# Fitting a helical minibinder to an LHH domain-containing protein

The target, an LHH domain-containing protein from Morganellaceae, offers a surface rich in charged and polar side chains. Such groups are already well solvated, so a binder must repay the cost of displacing water with well-placed polar partners, while finding nonpolar contact on scattered hydrophobic residues, exposed backbone and the stems of long side chains.

Target sequence: MGMCIIRWGWVRSDCCSGVNGKISSPGNMQKQVERGQAPRDIIRVDKGHIPGQEPHVHYKDGTSSNQSGGIHDAHKGMPNPSKKARNWLRDHGWTPPE

The starting binder has 67 residues, forming an acidic N-terminal loop and two helices: SSDDDDDDDLKTPAARRRYWRRLLRFYKDQLREAEALGGGAEYEVRDLKKLIRRTERRLAEVEAEAS

Folding the sequences together gives this model.
């Protein structure tokens, strides 16, 4: 059984690794936003540009949260994204804010 | 109802225009904030400028579809 194309037609990247439960990169998530494939609450997914800064997500109302679920910028308010947005973050291996 | 549907489907040209206009406005506001910070935000400014350019291209495509 080869690694990635063993079962023609039904391989969902299980044998290739990539999206099978691993944490998605901010860049891949941002591509979904730009293609209209992300929840409407989610406006930008940013990898962070300062050493030590977590990747984080910005919501439609101006709030944001870190990949680990914390508040990214408390001055912008407490993030409370929709259930759909929370599920989307979980599907990408991120922890939604609570 | 069809023009104002924020339901995620983006089925109408108006919904698509509204979506990418909102993204563009948000990104331009972020760019303005990053530029106001000065020398510590150079990577973010560059990334935001690229993002704005891509979003403008997408909005122009969507507006062409609607006319």
């Amino acid at each position: 059984m080869g690694m990635c194309i063993i079962r023609w037609g039904w391989v969902r990247s299980d044998c290739c690794s990539g999206v099978n439960g691993k944490i998605s990169s901010p860049g891949n998530m941002q591509k979904q936003v730009e293609r209209g494939q992300a929840p409407r609450d989610i406006i930008r997914v940013d990898k962070g540009h300062i050493p030590g800064q977590e990747p984080h997500v910005h919501y439609k109302d101006g709030t944001s949260s870190n990949q680990s679920g914390g508040i990214h910028d408390a001055h912008k308010g407490m993030p409370n994204p929709s259930k759909k947005a929370r599920n989307w973050l979980r599907d990408h291996g991120w922890t939604p804010p609570e | 109802s069809s023009d104002d549907d924020d339901d995620d489907d983006l089925k109408t040209p108006a919904a698509r225009r509204r979506y990418w206009r909102r993204l563009l406005r948000f990104y331009k506001d972020q760019l303005r904030e990053a530029e106001a910070l000065g020398g510590g935000a150079e990577y973010e400014v560059r990334d935001l400028k690229k993002l704005i350019r891509r979003t403008e291209r997408r909005l122009a495509e969507v507006e062409a579809e609607a006319s």

All structures and effects on binding here are a model's predictions, presumably reasonable guesses, and none has been measured. Each round mutates the best design so far and is compared with it.

## 1. Positions 19 and 44

According to the structural model, Tyr19→Gln + Glu44→Lys greatly decreases binding. On the first helix, Gln19 keeps tyrosine's hydrogen bond to the backbone of target Val33 but loses its contact with target Gly36 and Arg40. On the second, Lys44 gives up a salt bridge to target Arg44. Either loss could be responsible.

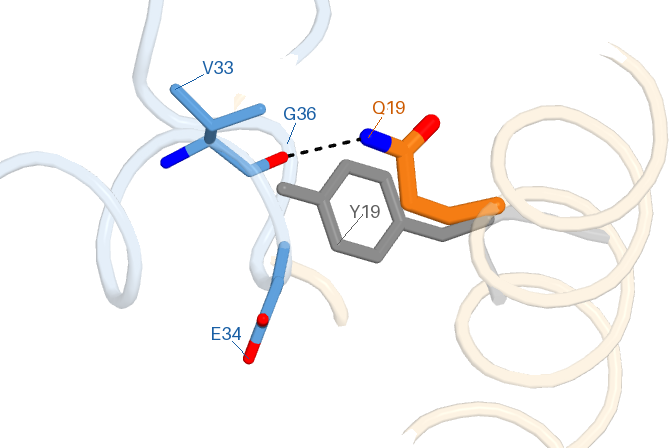
Tyr19→Gln near target Val33, Glu34 and Gly36, with the old binder overlaid on the new pose, the old side chain gray, the new one orange and target residues blue. Each close-up shows one of several predicted models, with close polar atoms joined by dashes; a bond that most other predictions lack is treated as absent in the text.

## 2. Positions 6, 26, 45 and 51

The Asp6→Glu + Phe26→Asn + Val45→Ala + Leu51→Gln variant is predicted to be a much weaker binder. Asn26 trades the ring's packing against target Ile43 and His58 for a hydrogen bond to target Arg44, Gln51 loses leucine's contacts, and the binder shifts. Lost nonpolar contact is a likely cause, since positions 6 and 45 hardly engage the target.

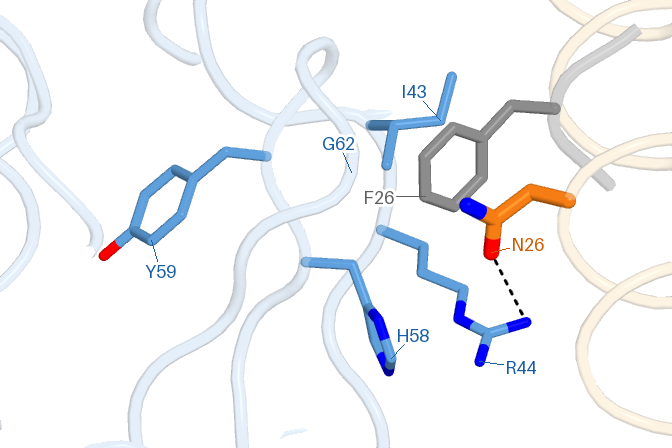
Phe26→Asn near target Ile43, Arg44 and His58.

## 3. Position 44

The interface after Glu44→Arg is plausibly less stable. The binder's arginine still rests against target His49, but the salt bridge to target Arg44 is gone. That pairing seems worth more than relief from the nearby negative charge of target Asp46.

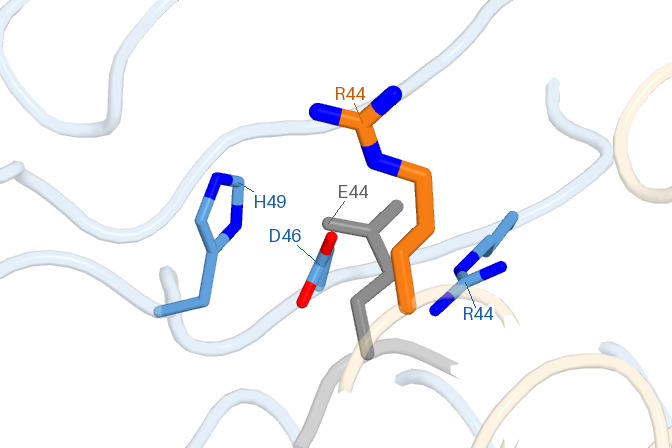
Glu44→Arg with target Arg44, Asp46 and His49.

## 4. Position 19

Introducing Tyr19→Lys should make binding weaker. Lysine only grazes target Val33 and Gly36, losing both the backbone hydrogen bond and the contact with target Arg40. A flexible, charged chain is probably a poor substitute for a flat ring that holds a hydroxyl in position.

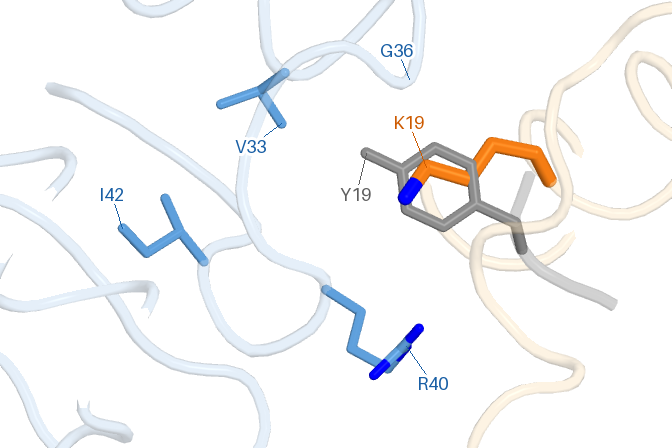
Tyr19→Lys with target Val33, Gly36 and Arg40.

## 5. Positions 22 and 51

With Arg22→Tyr + Leu51→Ile, predicted binding improves. The binder's Arg22 lay near the like charge of target Lys60, whereas tyrosine hydrogen-bonds to that lysine's backbone and nestles against both it and target Ile43. Ile51 touches target Gln30 in place of Glu34 and Arg44. Replacing repulsion with packing is an appealing explanation, though neither mutation is tested alone. Both are carried forward.

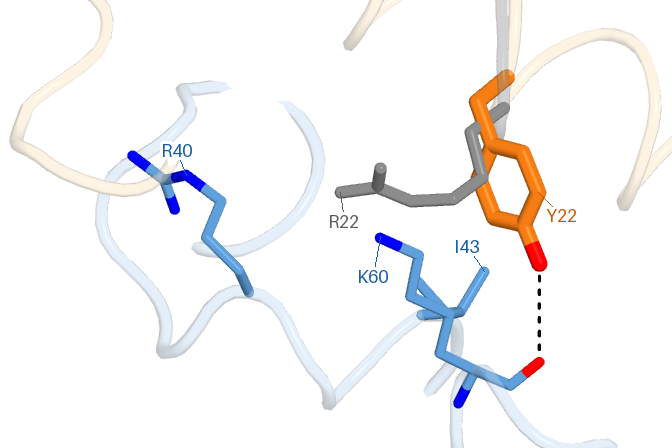
Arg22→Tyr with target Arg40, Ile43 and Lys60.

## 6. Position 54

Predicted affinity after Arg54→Leu is sharply reduced. Arg54, on the binder's second helix, forms a salt bridge with target Glu34, which the shorter, uncharged leucine merely brushes. Binder Asp47 also loses a salt bridge to target Arg44, suggesting that Arg54 helps seat the helix.

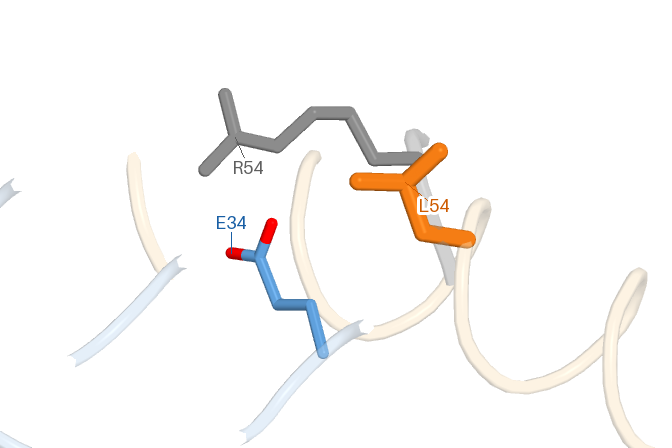
Arg54→Leu beside target Glu34.

## 7. Positions 10, 19, 22 and 26

According to the model, Leu10→Met + Tyr19→Trp + Tyr22→Ala + Phe26→Trp greatly decreases binding. Ala22 loses tyrosine's contacts, Trp19 lacks the bond to target Val33, Trp26 keeps target Ile43 but not His58, and Met10 leaves target Arg40. Larger rings evidently do not make up for these combined losses.

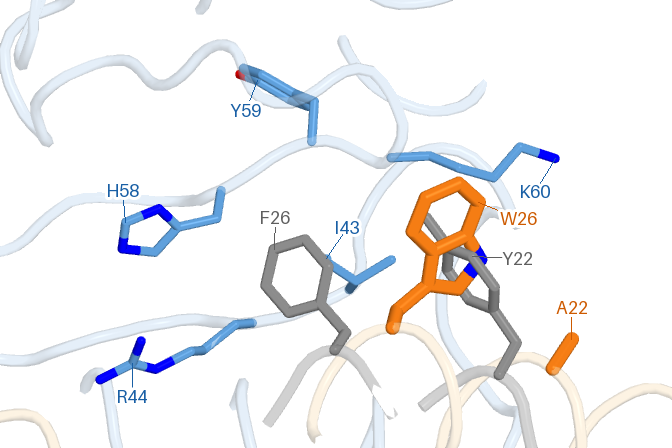
Phe26→Trp + Tyr22→Ala near target Ile43, His58 and Lys60.

## 8. Positions 10, 27, 51 and 54

The Leu10→Glu + Tyr27→Met + Ile51→Arg + Arg54→Lys variant is expected to bind far more weakly. The binder shifts, with Glu10 and Arg51 forming salt bridges to target Arg40 and Asp46, respectively. However, Arg51 also approaches the like charge of target Arg44, Met27 loses hydrogen bonds to target Gln30 and the Ile43 backbone, and Lys54 fails to hold target Glu34. New ion pairs do not guarantee a better interface.

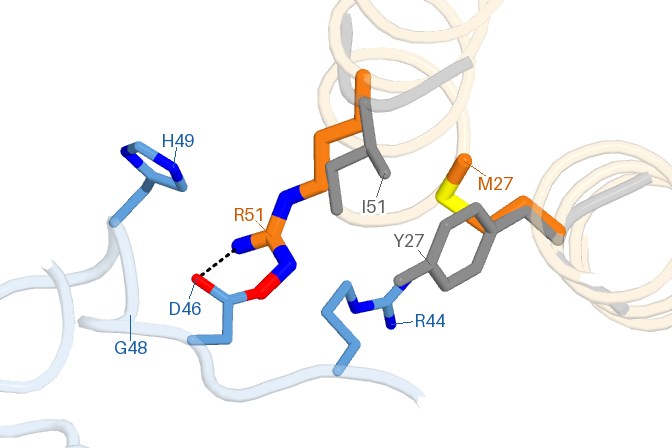
Tyr27→Met + Ile51→Arg near target Arg44, Asp46 and His49, with the old binder overlaid on the new pose.

## 9. Position 8

The interface after Asp8→Val is plausibly more stable. In the best design so far, this loop aspartate has no lasting target contact. Valine settles against target Gly36 and Arg40, and binder Tyr22 gains a hydrogen bond to the Arg40 backbone, although binder Leu10 and Tyr19 lose touch with that arginine. A small hydrophobic group probably suits the exposed glycine and arginine stem. Val8 is kept.

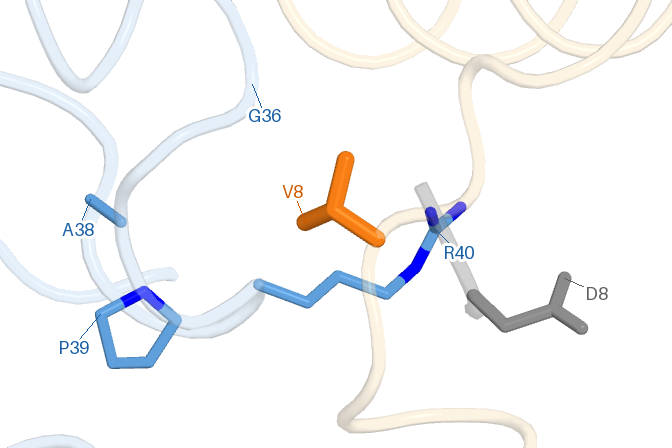
Asp8→Val near target Gly36 and Arg40, with the old binder overlaid on the new pose.

## 10. Position 26

Adding Phe26→His should make binding essentially no different. Histidine lies against target Ile43 and Lys60 just as phenylalanine does, so a smaller, more polar ring appears sufficient. The design retains Phe26 after this round.

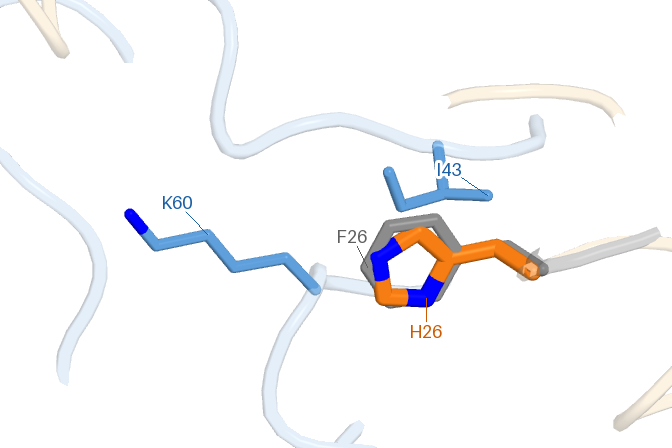
Phe26→His with target Ile43 and Lys60.

## 11. Positions 19, 47, 48 and 54

With Tyr19→Phe + Asp47→Ala + Leu48→Phe + Arg54→Ser, binding would probably be severely compromised. The model cannot place this variant reliably, so its contacts are unknown. The mutations remove the groups that bonded to target Val33, Lys47, His49 and Glu34, and enlarge the side chain beside target Arg44.

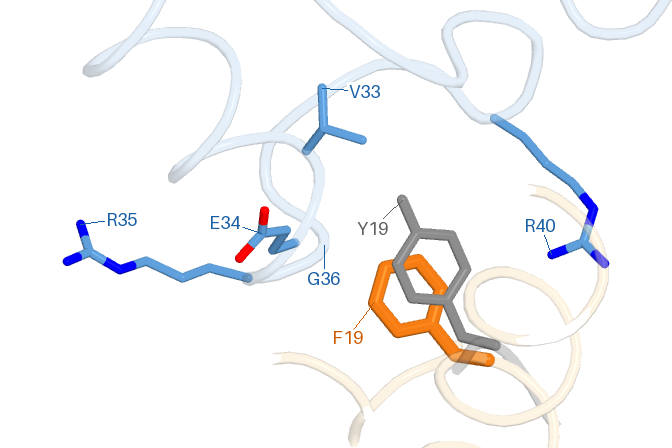
Tyr19→Phe near target Val33 and Gly36, with the variant overlaid on the earlier design's pose.

## 12. Positions 26, 43, 49 and 66

Predicted affinity after Phe26→His + Tyr43→Gly + Lys49→Arg + Ala66→Leu is improved. His26 preserves the ring contacts, Gly43 gives up most of tyrosine's contact with target His49, and positions 49 and 66 stay clear of the target. Binder Glu44 gains packing against target Arg44, but the contacts do not really explain the gain, and His26 alone was neutral. All four mutations are carried forward.

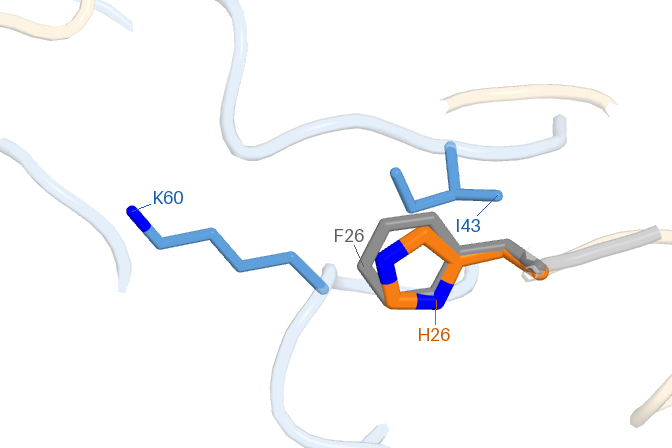
Phe26→His beside target Ile43 and Lys60.

## 13. Position 48

According to the model, Leu48→Val leaves binding about the same. Valine still reaches target Arg44, although binder Glu44 loses its packing there. Either aliphatic side chain seems adequate, and Leu48 stays.

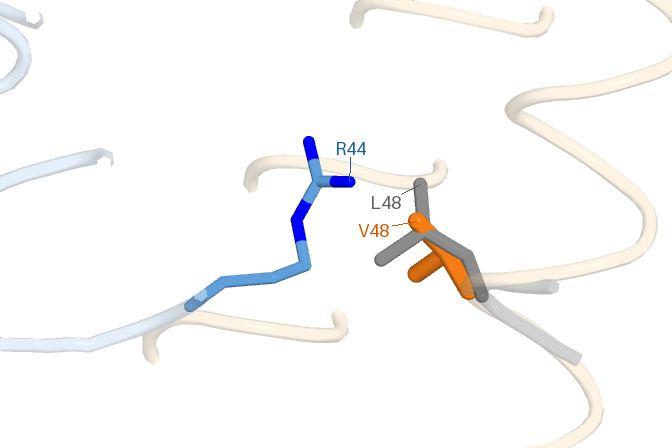
Leu48→Val against target Arg44.

## 14. Position 54

The Arg54→Trp variant is predicted to be a far weaker binder. It adopts a different pose, in which tryptophan lies against target Lys47 and Pro55 and hydrogen-bonds to the target Gly48 backbone. As with leucine, the salt bridge to target Glu34 disappears, supporting its role in holding the original arrangement.

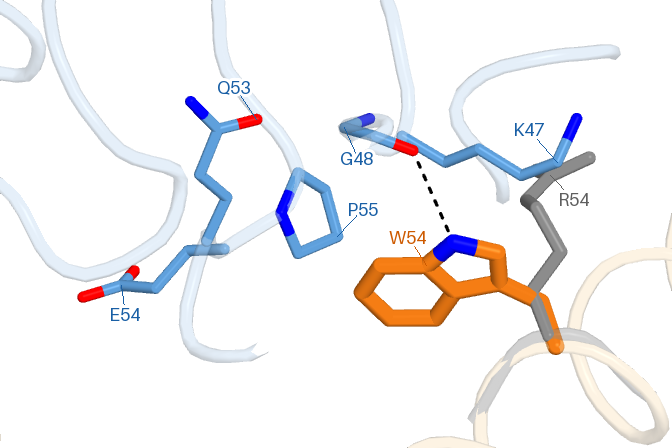
Arg54→Trp near target Lys47, Gly48 and Pro55, with the old binder overlaid on the new pose.

## 15. Positions 22, 26, 54 and 58

The interface after Tyr22→Trp + His26→Val + Arg54→Asp + Arg58→Tyr is plausibly much less stable. Asp54 turns attraction to target Glu34 into repulsion, Trp22 loses the bond to the target Arg40 backbone, and Val26 scarcely reaches target Ile43. Tyr58 removes a like-charge encounter with target Arg35 and contacts target Glu34, apparently without compensating.

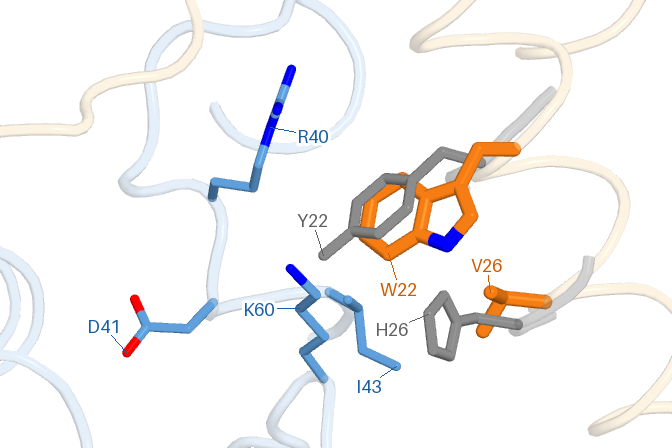
Tyr22→Trp + His26→Val near target Arg40, Ile43 and Lys60.

## 16. Positions 6, 33, 44 and 54

Introducing Asp6→Phe + Glu33→Tyr + Glu44→Thr + Arg54→Asn should make binding much weaker. No dependable bound arrangement emerges. The last three mutations remove the charges that paired with target Lys76, Arg44 and Glu34, a likely cause. Asp6 bonded to target Arg40 through its backbone, so its replacement is harder to judge.

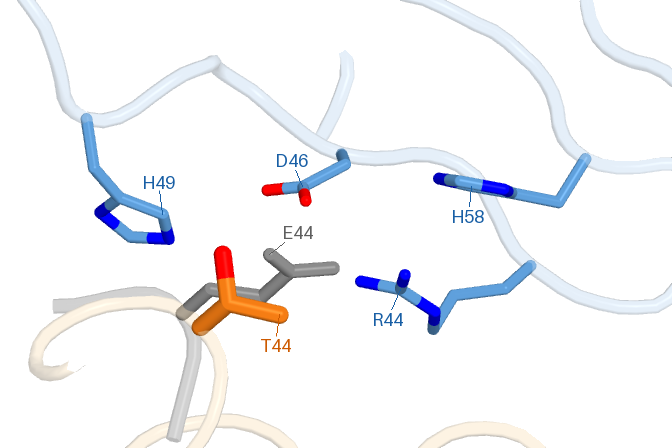
Glu44→Thr with target Arg44, Asp46 and His49.

## 17. Positions 6, 8, 27 and 43

With Asp6→Asn + Val8→Thr + Tyr27→Asp + Gly43→Tyr, binding would probably be badly compromised, and the binder's placement becomes uncertain. Aspartate is presumably too short to reproduce Tyr27's hydrogen bonds and its packing against target Ile43 and Arg44. Thr8 also makes a nonpolar contact point more polar, so the cause cannot be isolated.

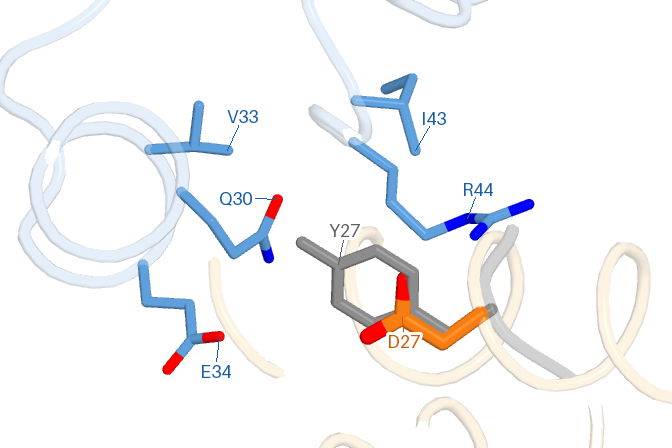
Tyr27→Asp near target Gln30, Ile43 and Arg44, with the variant overlaid on the earlier design's pose.

## 18. Positions 44 and 58

Predicted affinity after Glu44→Arg + Arg58→Ala is greatly reduced, with no trustworthy model of the complex. The charge reversal again removes the partner of target Arg44. The drop exceeds that in round 3, which could reflect Ala58 or the mutations adopted since.

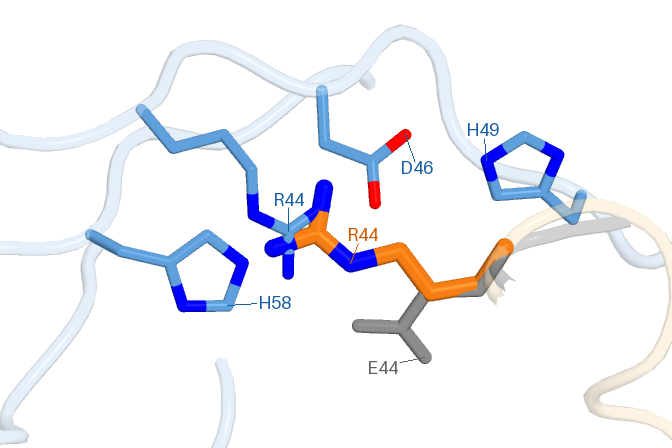
Glu44→Arg near target Arg44, Asp46 and His49, with the variant overlaid on the earlier design's pose.

## 19. Positions 6 and 51

According to the model, Asp6→Thr + Ile51→Leu leaves binding roughly unaffected. Thr6 loses the backbone hydrogen bond to target Arg40. Leu51 keeps contact with target Arg44 and swaps target Gln30 for Glu34, while binder Arg58 gains a salt bridge to that glutamate. These changes may offset one another, and neither mutation is kept.

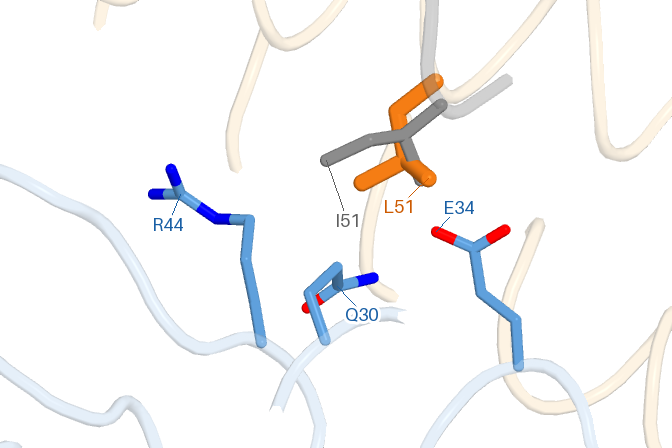
Ile51→Leu with target Gln30, Glu34 and Arg44.

## The resulting design

The best design overall comes from round 12 and carries Asp8→Val + Arg22→Tyr + Phe26→His + Tyr43→Gly + Lys49→Arg + Leu51→Ile + Ala66→Leu. It is predicted to bind far better than the start, with a confidently modelled interface.

Final sequence: SSDDDDDVDLKTPAARRRYWRYLLRHYKDQLREAEALGGGAEGEVRDLRKIIRRTERRLAEVEAELS

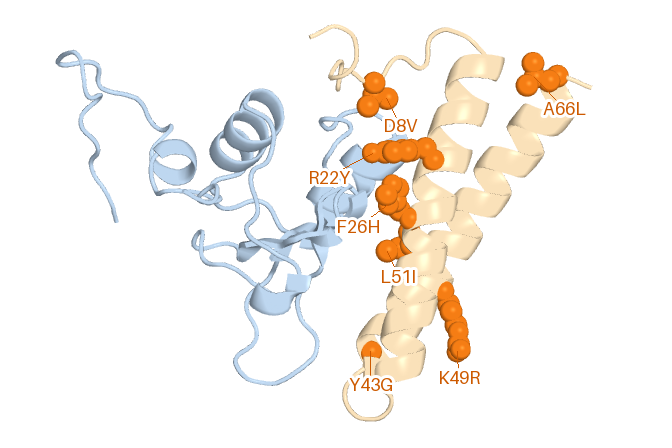
The final complex, with the target pale blue, the binder pale orange and side chains that differ from the start as orange spheres.

## What this target wants from a binder

The predictions favor a second helix with arginine at position 54, facing target Glu34, and glutamate at 44, facing target Arg44. Single mutations support both, and every replacement tried at either position belongs to a design with weaker predicted binding. Between them, aliphatic residues suit positions 48 (leucine or valine) and 51 (isoleucine or leucine), against target Arg44.

On the first helix, the predictions favor rings that can also hydrogen-bond: Tyr19 to the target Val33 backbone, Tyr22 to the target Arg40 backbone, and Tyr27 to target Gln30 and the Ile43 backbone. The evidence for positions 22 and 27 comes only from combined mutations. Position 26 accepts phenylalanine or histidine against target Ile43 and Lys60, and in the loop, valine at position 8 suits target Gly36 and Arg40.

The predictions argue against reversing or removing the charges at binder positions 44 and 54, replacing the interface tyrosines with flexible or short side chains, and giving up established packing for new polar contacts.